# Reading a nanobody interface, one mutation at a time

The starting design is a 118-residue nanobody, and its target is a bacterial DNA polymerase beta domain protein region. All structures and outcomes here are model-based predictions, and none has been tested in an experiment.

Target sequence: MERKIIKEVIERVLKSAGVEIDKLILFGSRARGDYKKYSDWDLLIVTKKGLSRKERQKLAHLIRKELAEYFIDGDIIIKSEEEIQKRKDVIGSIIKSAVKEGVIL

Starting binder: QVQLVETGGGLVQAGGSLRLSCATSGFTVDDSETGWYRQAPGKERELVASITILGSTDYADSVKGRFTISRDNAKNTISLEMNSLKPDDTAVYYCNILLVSGGNKQNWGQGTQVTVSS

Backbone model:
Amino acid sequence: MERKIIKEVIERVLKSAGVEIDKLILFGSRARGDYKKYSDWDLLIVTKKGLSRKERQKLAHLIRKELAEYFIDGDIIIKSEEEIQKRKDVIGSIIKSAVKEGVIL
Amino acid sequence: QVQLVETGGGLVQAGGSLRLSCATSGFTVDDSETGWYRQAPGKERELVASITILGSTDYADSVKGRFTISRDNAKNTISLEMNSLKPDDTAVYYCNILLVSGGNKQNWGQGTQVTVSS
Repeated sequence: MERKIIKEVIERVLKSAGVEIDKLILFGSRARGDYKKYSDWDLLIVTKKGLSRKERQKLAHLIRKELAEYFIDGDIIIKSEEEIQKRKDVIGSIIKSAVKEGVIL
Repeated sequence: QVQLVETGGGLVQAGGSLRLSCATSGFTVDDSETGWYRQAPGKERELVASITILGSTDYADSVKGRFTISRDNAKNTISLEMNSLKPDDTAVYYCNILLVSGGNKQNWGQGTQVTVSS
């Protein structure tokens, strides 16, 4: 239920921004199944093209705001396909963990 | 409640220019994709220009190079600069939020009449 809401909100906001999504990855405790009742939803949004820091902040803010209306606390990371490729093999990076162990929504 | 009020229309000779303005309330203009539509008598309303949350613009082929959409986030307004106007541009012009699945509602104002004489 929450996963469907998360996907719908993110896809709608990014479409209204003219930003093409490659994939949406759920990671962290909600993906592993060891979450607590109030655990955040750790979300990696992979975009086709790079976005500036201000653009990422604006979209993450809008997504968090909409998810909060459904009582979903989202921890939003937005990265491009290129940024993911550069970091997916970096030891200790949160990106490597999300790509390797995350669930594509 | 979302409200949109269009102004700036009028009668202009072919080749002339007009600037339309859309005053909005009930939402922040850069939190949604917005645009300008027009409706000529006997025709369906058509999108002529749009601007995304991040500021990317798009135009109908019939107005490309002649019309420019912009927004002013401080004034919460959306504008349409119309140059090289043609009689075929004669219509009532409306602004609104673009409809995307699952969320946005459109609220039509009275529009503003643009009449281009030859």

Residues are numbered sequentially along each chain, not by an antibody scheme.

The nanobody sits against a largely helical surface. From its CDR2 loop, Thr52, Ile53 and Leu54 gather around the target's Ala17, with the latter two also reaching the helix that carries Glu55, Lys58, Leu59 and Leu62. From CDR1, Asp30 and Asp31 pair with the target's Lys58, while Glu33 rests on the target's Ser16.

Each mutant is made from, and compared with, the best design so far, called the reference.

## CDR1 and CDR2 around the target's Lys58 and Ala17

The binder's Asp30 forms a salt bridge with the target's Lys58. Is D30S, which puts a small neutral side chain there, favourable or unfavourable for binding?

Prediction: Favourable, and D30S joins the reference. Ser30 hydrogen-bonds to the same lysine. Since the binder's Asp31 already supplies a countercharge, a second carboxylate may be unnecessary, and serine could keep a polar link without crowding two negative charges together.

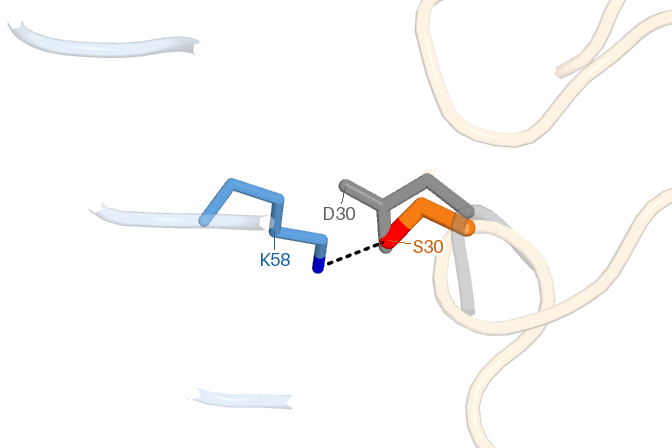
D30S beside the target's Lys58, with the old side chain in gray, the new one in orange and target residues in blue. In every panel, a dashed line is a polar contact in that particular model; the text counts only contacts that most of the models share.

In this reference, the binder's Thr52 lies against the target's Ala17 and hydrogen-bonds to its backbone. Could T52N weaken the interaction?

Prediction: Yes, it likely does, so Thr52 stays. Asn52 keeps both contacts, but its neighbours rearrange around the target's Lys58. The binder's Asp31 loses its salt bridge and Ile53 its packing on that lysine, which new backbone hydrogen bonds apparently fail to offset.

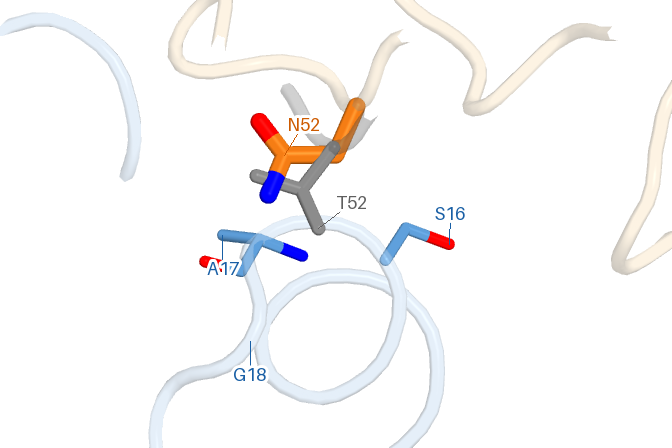
T52N beside the target's Ser16, Ala17 and Gly18.

The binder's Leu54 nestles among the target's Ala17, Glu55 and Leu59. Does L54G, which removes the side chain, reduce affinity?

Prediction: Yes, it is expected to reduce it sharply, and Leu54 is kept. The mutant has no reliable bound pose from which to read contacts. Glycine probably leaves a hydrophobic patch uncovered and may also loosen the loop.

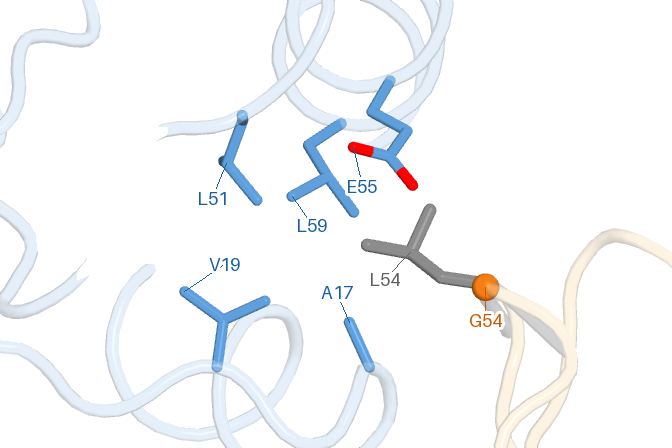
L54G overlaid on the reference pose, near the target's Ala17, Glu55 and Leu59.

## CDR3 and the neighbouring CDR2 contacts

In CDR3, the binder's Ser101 only grazes the target's Arg12. Would S101K make the binder better?

Prediction: Probably, yes, and S101K is carried forward. Lys101 lies along the target's Arg12 and Glu66 and forms a salt bridge with Glu69. Its length likely helps in two ways, providing a hydrocarbon stem for packing and delivering a positive charge to an acidic patch beyond serine's reach.

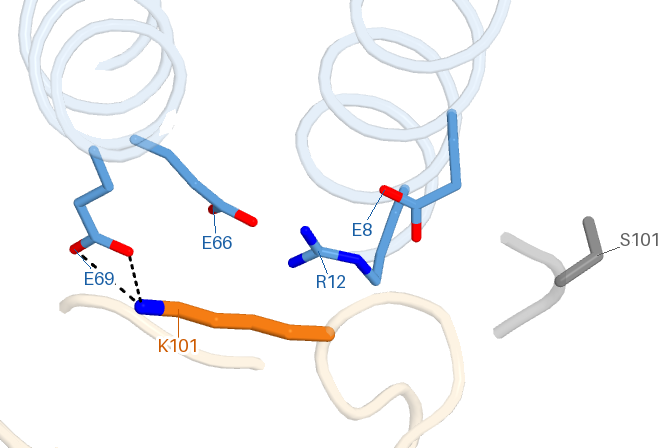
S101K near the target's Arg12, Glu66 and Glu69, with the earlier binder overlaid on the new pose.

L54P places a proline where the binder's Leu54 meets the target's Ala17, Glu55 and Leu59. What is the outcome for binding?

Prediction: A large reduction, leaving the reference unchanged. No trustworthy pose emerges. Proline is nonpolar, but its ring folds back onto the backbone, so it probably lacks leucine's reach and may distort the loop.

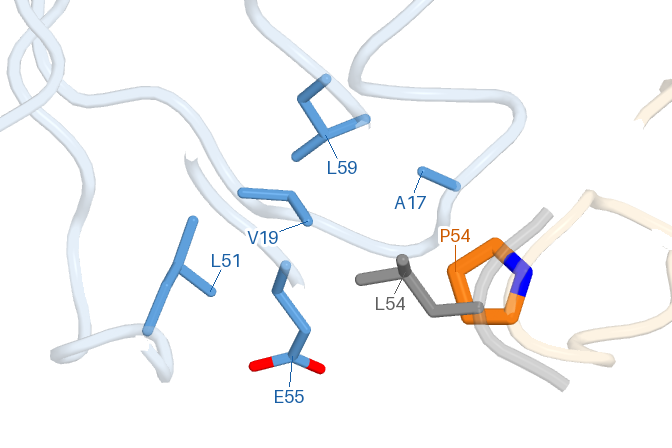
L54P near the target's Ala17, Val19, Leu51, Glu55 and Leu59.

The binder's Lys101 touches the target's Arg12 and Glu66 and pairs with Glu69. Does K101R, which spreads the positive charge over a broader group, sacrifice binding strength?

Prediction: No, strength should be preserved, though with no clear gain Lys101 stays. Arg101 keeps the packing and forms salt bridges with both glutamates. It also brings its charge close to the target's Arg12, and that repulsion may cancel the added attraction.

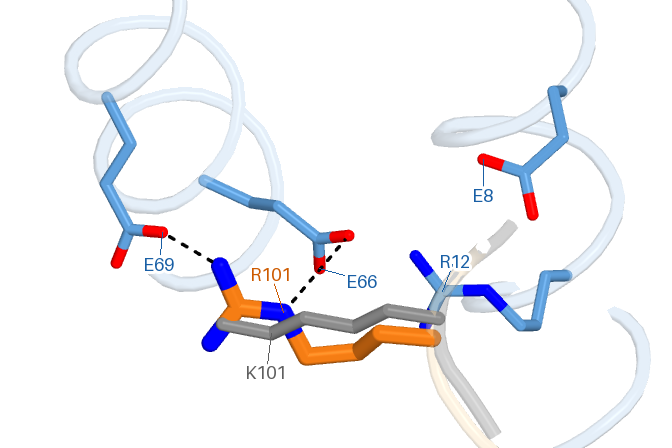
K101R among the target's Glu8, Arg12, Glu66 and Glu69.

The binder's Leu99 leans on the target's Arg12 and Lys15. Is L99D, which offers these basic residues a negative charge, favourable or unfavourable?

Prediction: Strongly unfavourable, so Leu99 remains. Asp99 makes no lasting contact with the target, and the binder's Lys101 loses its packing on Arg12, although the binder's Val100 now touches the target's Val13. Arginine and lysine have long hydrocarbon stems, and leucine probably uses these as a greasy surface. An opposite charge nearby does not guarantee a salt bridge.

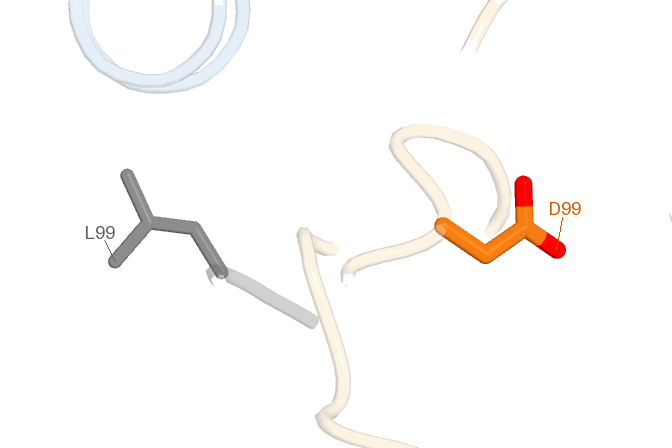
L99D, with the earlier binder overlaid on the new pose and no target residues drawn.

The binder's Ile53 fits among the target's Ser16, Ala17, Lys58 and Leu62, and shares a backbone-to-backbone hydrogen bond with Ser16. Could I53M weaken the interaction?

Prediction: Yes, it likely weakens it greatly, and Ile53 is retained. The mutant cannot be placed on the target with confidence. Methionine is also hydrophobic, which suggests that this site depends on isoleucine's compact, branched shape.

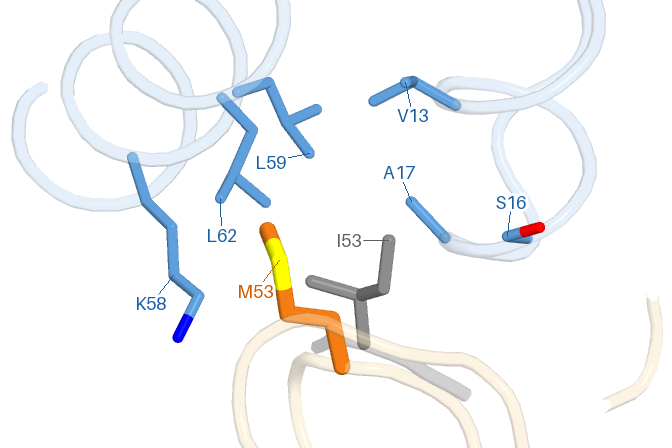
I53M overlaid on the reference pose, near the target's Ser16, Ala17, Lys58 and Leu62.

## Around the target's Ser16 and Ala17

The binder's Glu33 rests against the target's Ser16. Does shortening it to serine, E33S, reduce affinity?

Prediction: No, modelled affinity stays about the same, and the reference does not change. Ser33 still touches Ser16, so this contact does not appear to need a negative charge.

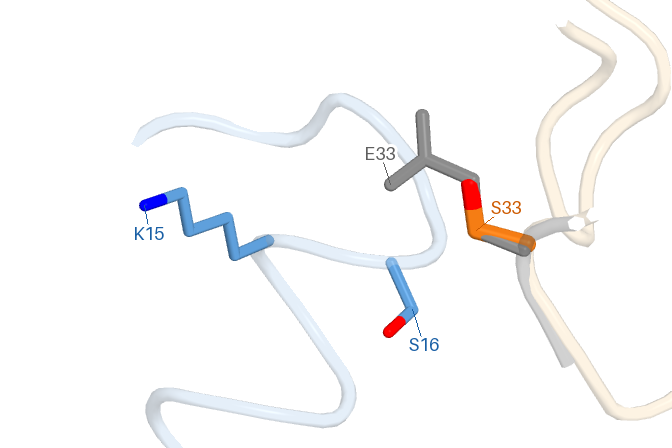
E33S beside the target's Lys15 and Ser16.

E33Q swaps the acid of the binder's Glu33 for an amide at the same contact with the target's Ser16. Would it make the binder better?

Prediction: Probably, yes, and E33Q enters the reference. Gln33 rests on Ser16 too, so the contacts alone do not explain the gain. Glutamine may keep glutamate's reach while avoiding the cost of partly burying a charge, whereas serine gives up both charge and reach.

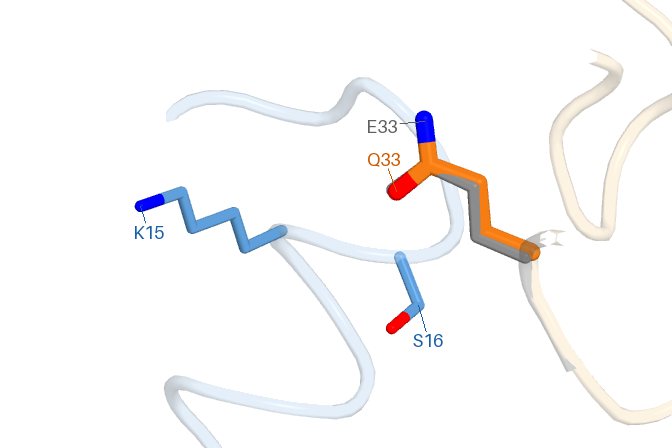
E33Q beside the target's Lys15 and Ser16.

The binder's Leu54 contacts the target's Ala17, Glu55 and Leu59, and asparagine has a similar outline with a polar tip. What does L54N do to binding?

Prediction: A large reduction, so the mutation is dropped. The bound pose becomes uncertain. Approximate shape seems insufficient here, perhaps because an amide must shed water without finding good hydrogen-bond partners in return.

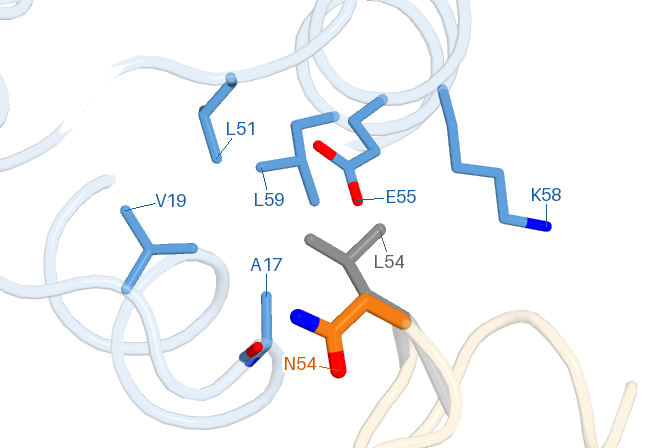
L54N overlaid on the reference pose, near the target's Ala17, Glu55, Lys58 and Leu59.

The reference now carries S101K and E33Q as well as D30S, and its Thr52 sits against the target's Ala17. Does T52N sacrifice binding strength in this background?

Prediction: Yes, a great deal of computed strength is lost, and Thr52 stays. Asn52 touches Ala17 and hydrogen-bonds to its backbone, but the binder's Ile53 loses its packing against the target's Lys58 and Leu62. In both backgrounds, threonine's value may lie in keeping its neighbour well seated.

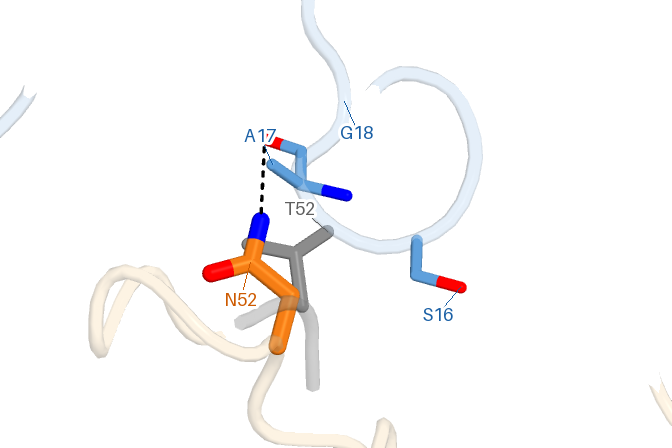
T52N in the updated reference, beside the target's Ser16, Ala17 and Gly18.

## Along the target's helices

The binder's Ile53 spans the target's Ser16 and Ala17 on one helix and Lys58 and Leu62 on another. Is I53K favourable or unfavourable for binding?

Prediction: Highly unfavourable, and the reference stands. There is no dependable pose for this mutant. Like methionine, lysine lacks isoleucine's branching, and it would also bring a positive charge into a mostly nonpolar site beside the target's Lys58.

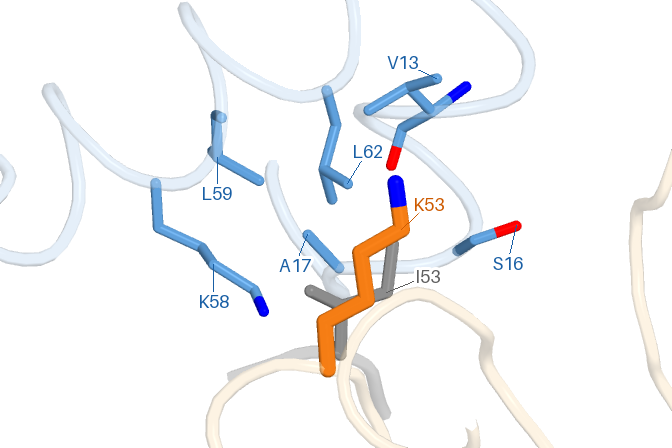
I53K overlaid on the reference pose, near the target's Ser16, Ala17, Lys58 and Leu62.

The binder's Asp31 forms a salt bridge with the target's Lys58 and touches Leu62. Could D31S weaken the interaction?

Prediction: Yes, it likely does, so Asp31 is kept. Ser31 still meets Leu62, but the salt bridge is gone. The target's Lys58 gains backbone hydrogen bonds with the binder, yet also ends up near the binder's positively charged Arg71. With Asp30 already replaced, Asp31 probably provides the countercharge this lysine needs.

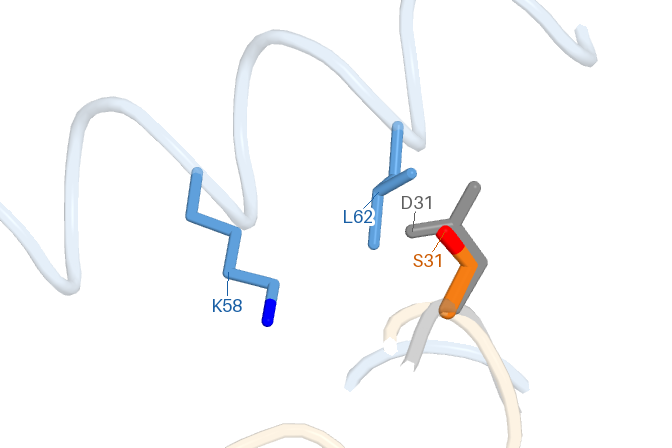
D31S beside the target's Lys58 and Leu62.

In CDR3, the binder's Gly102 makes only glancing contact with the target's Glu8, Arg12 and Tyr70. Does adding an aromatic ring through G102Y reduce affinity?

Prediction: No, expected affinity is essentially unchanged, and Gly102 stays. Tyr102 settles against the target's Glu8, but that contact may be too exposed to add much.

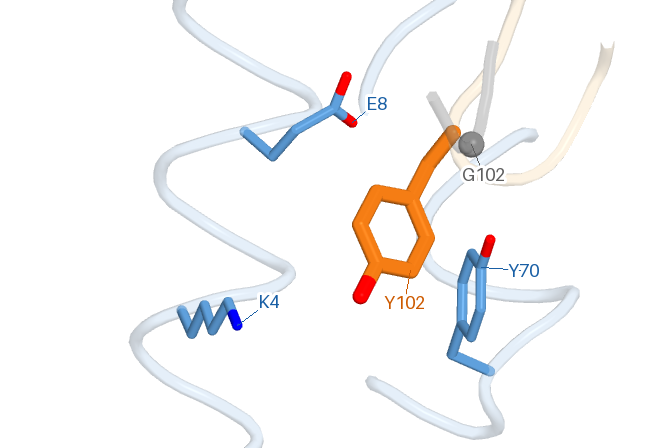
G102Y near the target's Lys4, Glu8 and Tyr70.

L54D puts a carboxylate where the binder's Leu54 lies against the target's Ala17, Glu55 and Leu59. Would it make the binder better?

Prediction: Probably not; it looks far worse and is not carried forward. No convincing pose is found. Aspartate likely forfeits leucine's hydrophobic packing, as the other replacements seem to, and may also be repelled by the target's Glu55.

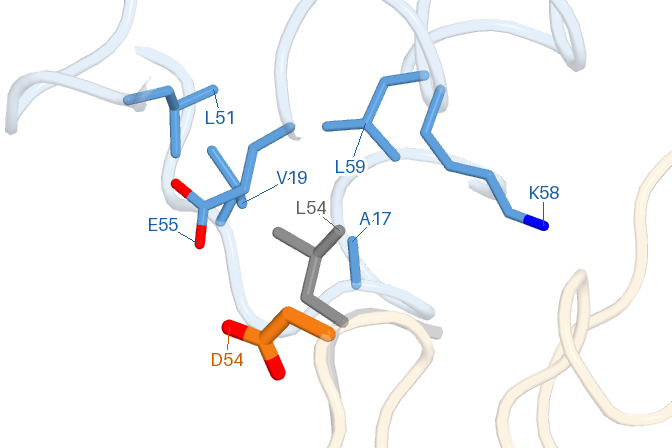
L54D overlaid on the reference pose, near the target's Ala17, Glu55, Lys58 and Leu59.

## The whole interface

The best design in the series combines D30S, E33Q and S101K. It is predicted to bind far better than the starting design, and its interface is modelled with confidence.

Final binder: QVQLVETGGGLVQAGGSLRLSCATSGFTVSDSQTGWYRQAPGKERELVASITILGSTDYADSVKGRFTISRDNAKNTISLEMNSLKPDDTAVYYCNILLVKGGNKQNWGQGTQVTVSS

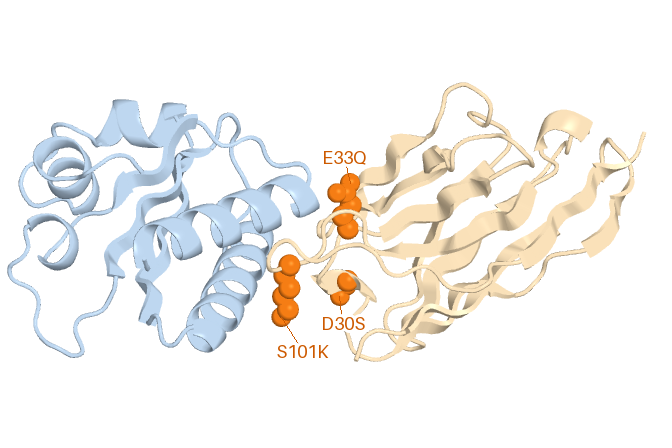
The final complex, with the target in pale blue, the binder in pale orange and the side chains changed by D30S, E33Q and S101K as orange spheres.

The predictions favour a closely fitted hydrophobic centre in CDR2. The binder's Ile53 lies between the target's Ser16, Ala17, Lys58 and Leu62, its Leu54 covers the target's Ala17, Glu55 and Leu59, and its Thr52 appears to support the arrangement. In CDR3, Leu99 supplies another nonpolar contact, against the target's Arg12 and Lys15.

Around that centre, they favour charges that have a partner: the binder's Asp31 for the target's Lys58, and lysine or arginine at binder position 101 for the target's Glu69. Neutral serine is preferred to aspartate at binder position 30, and glutamine to glutamate at 33, while 102 accepts glycine or tyrosine.

They argue against glycine, proline or polar side chains at binder position 54, long unbranched ones at 53, asparagine at 52, aspartate at 99 and loss of the remaining acid at 31. On this target, the favoured approach is to preserve the branched hydrophobic contacts and adjust reach and charge around them.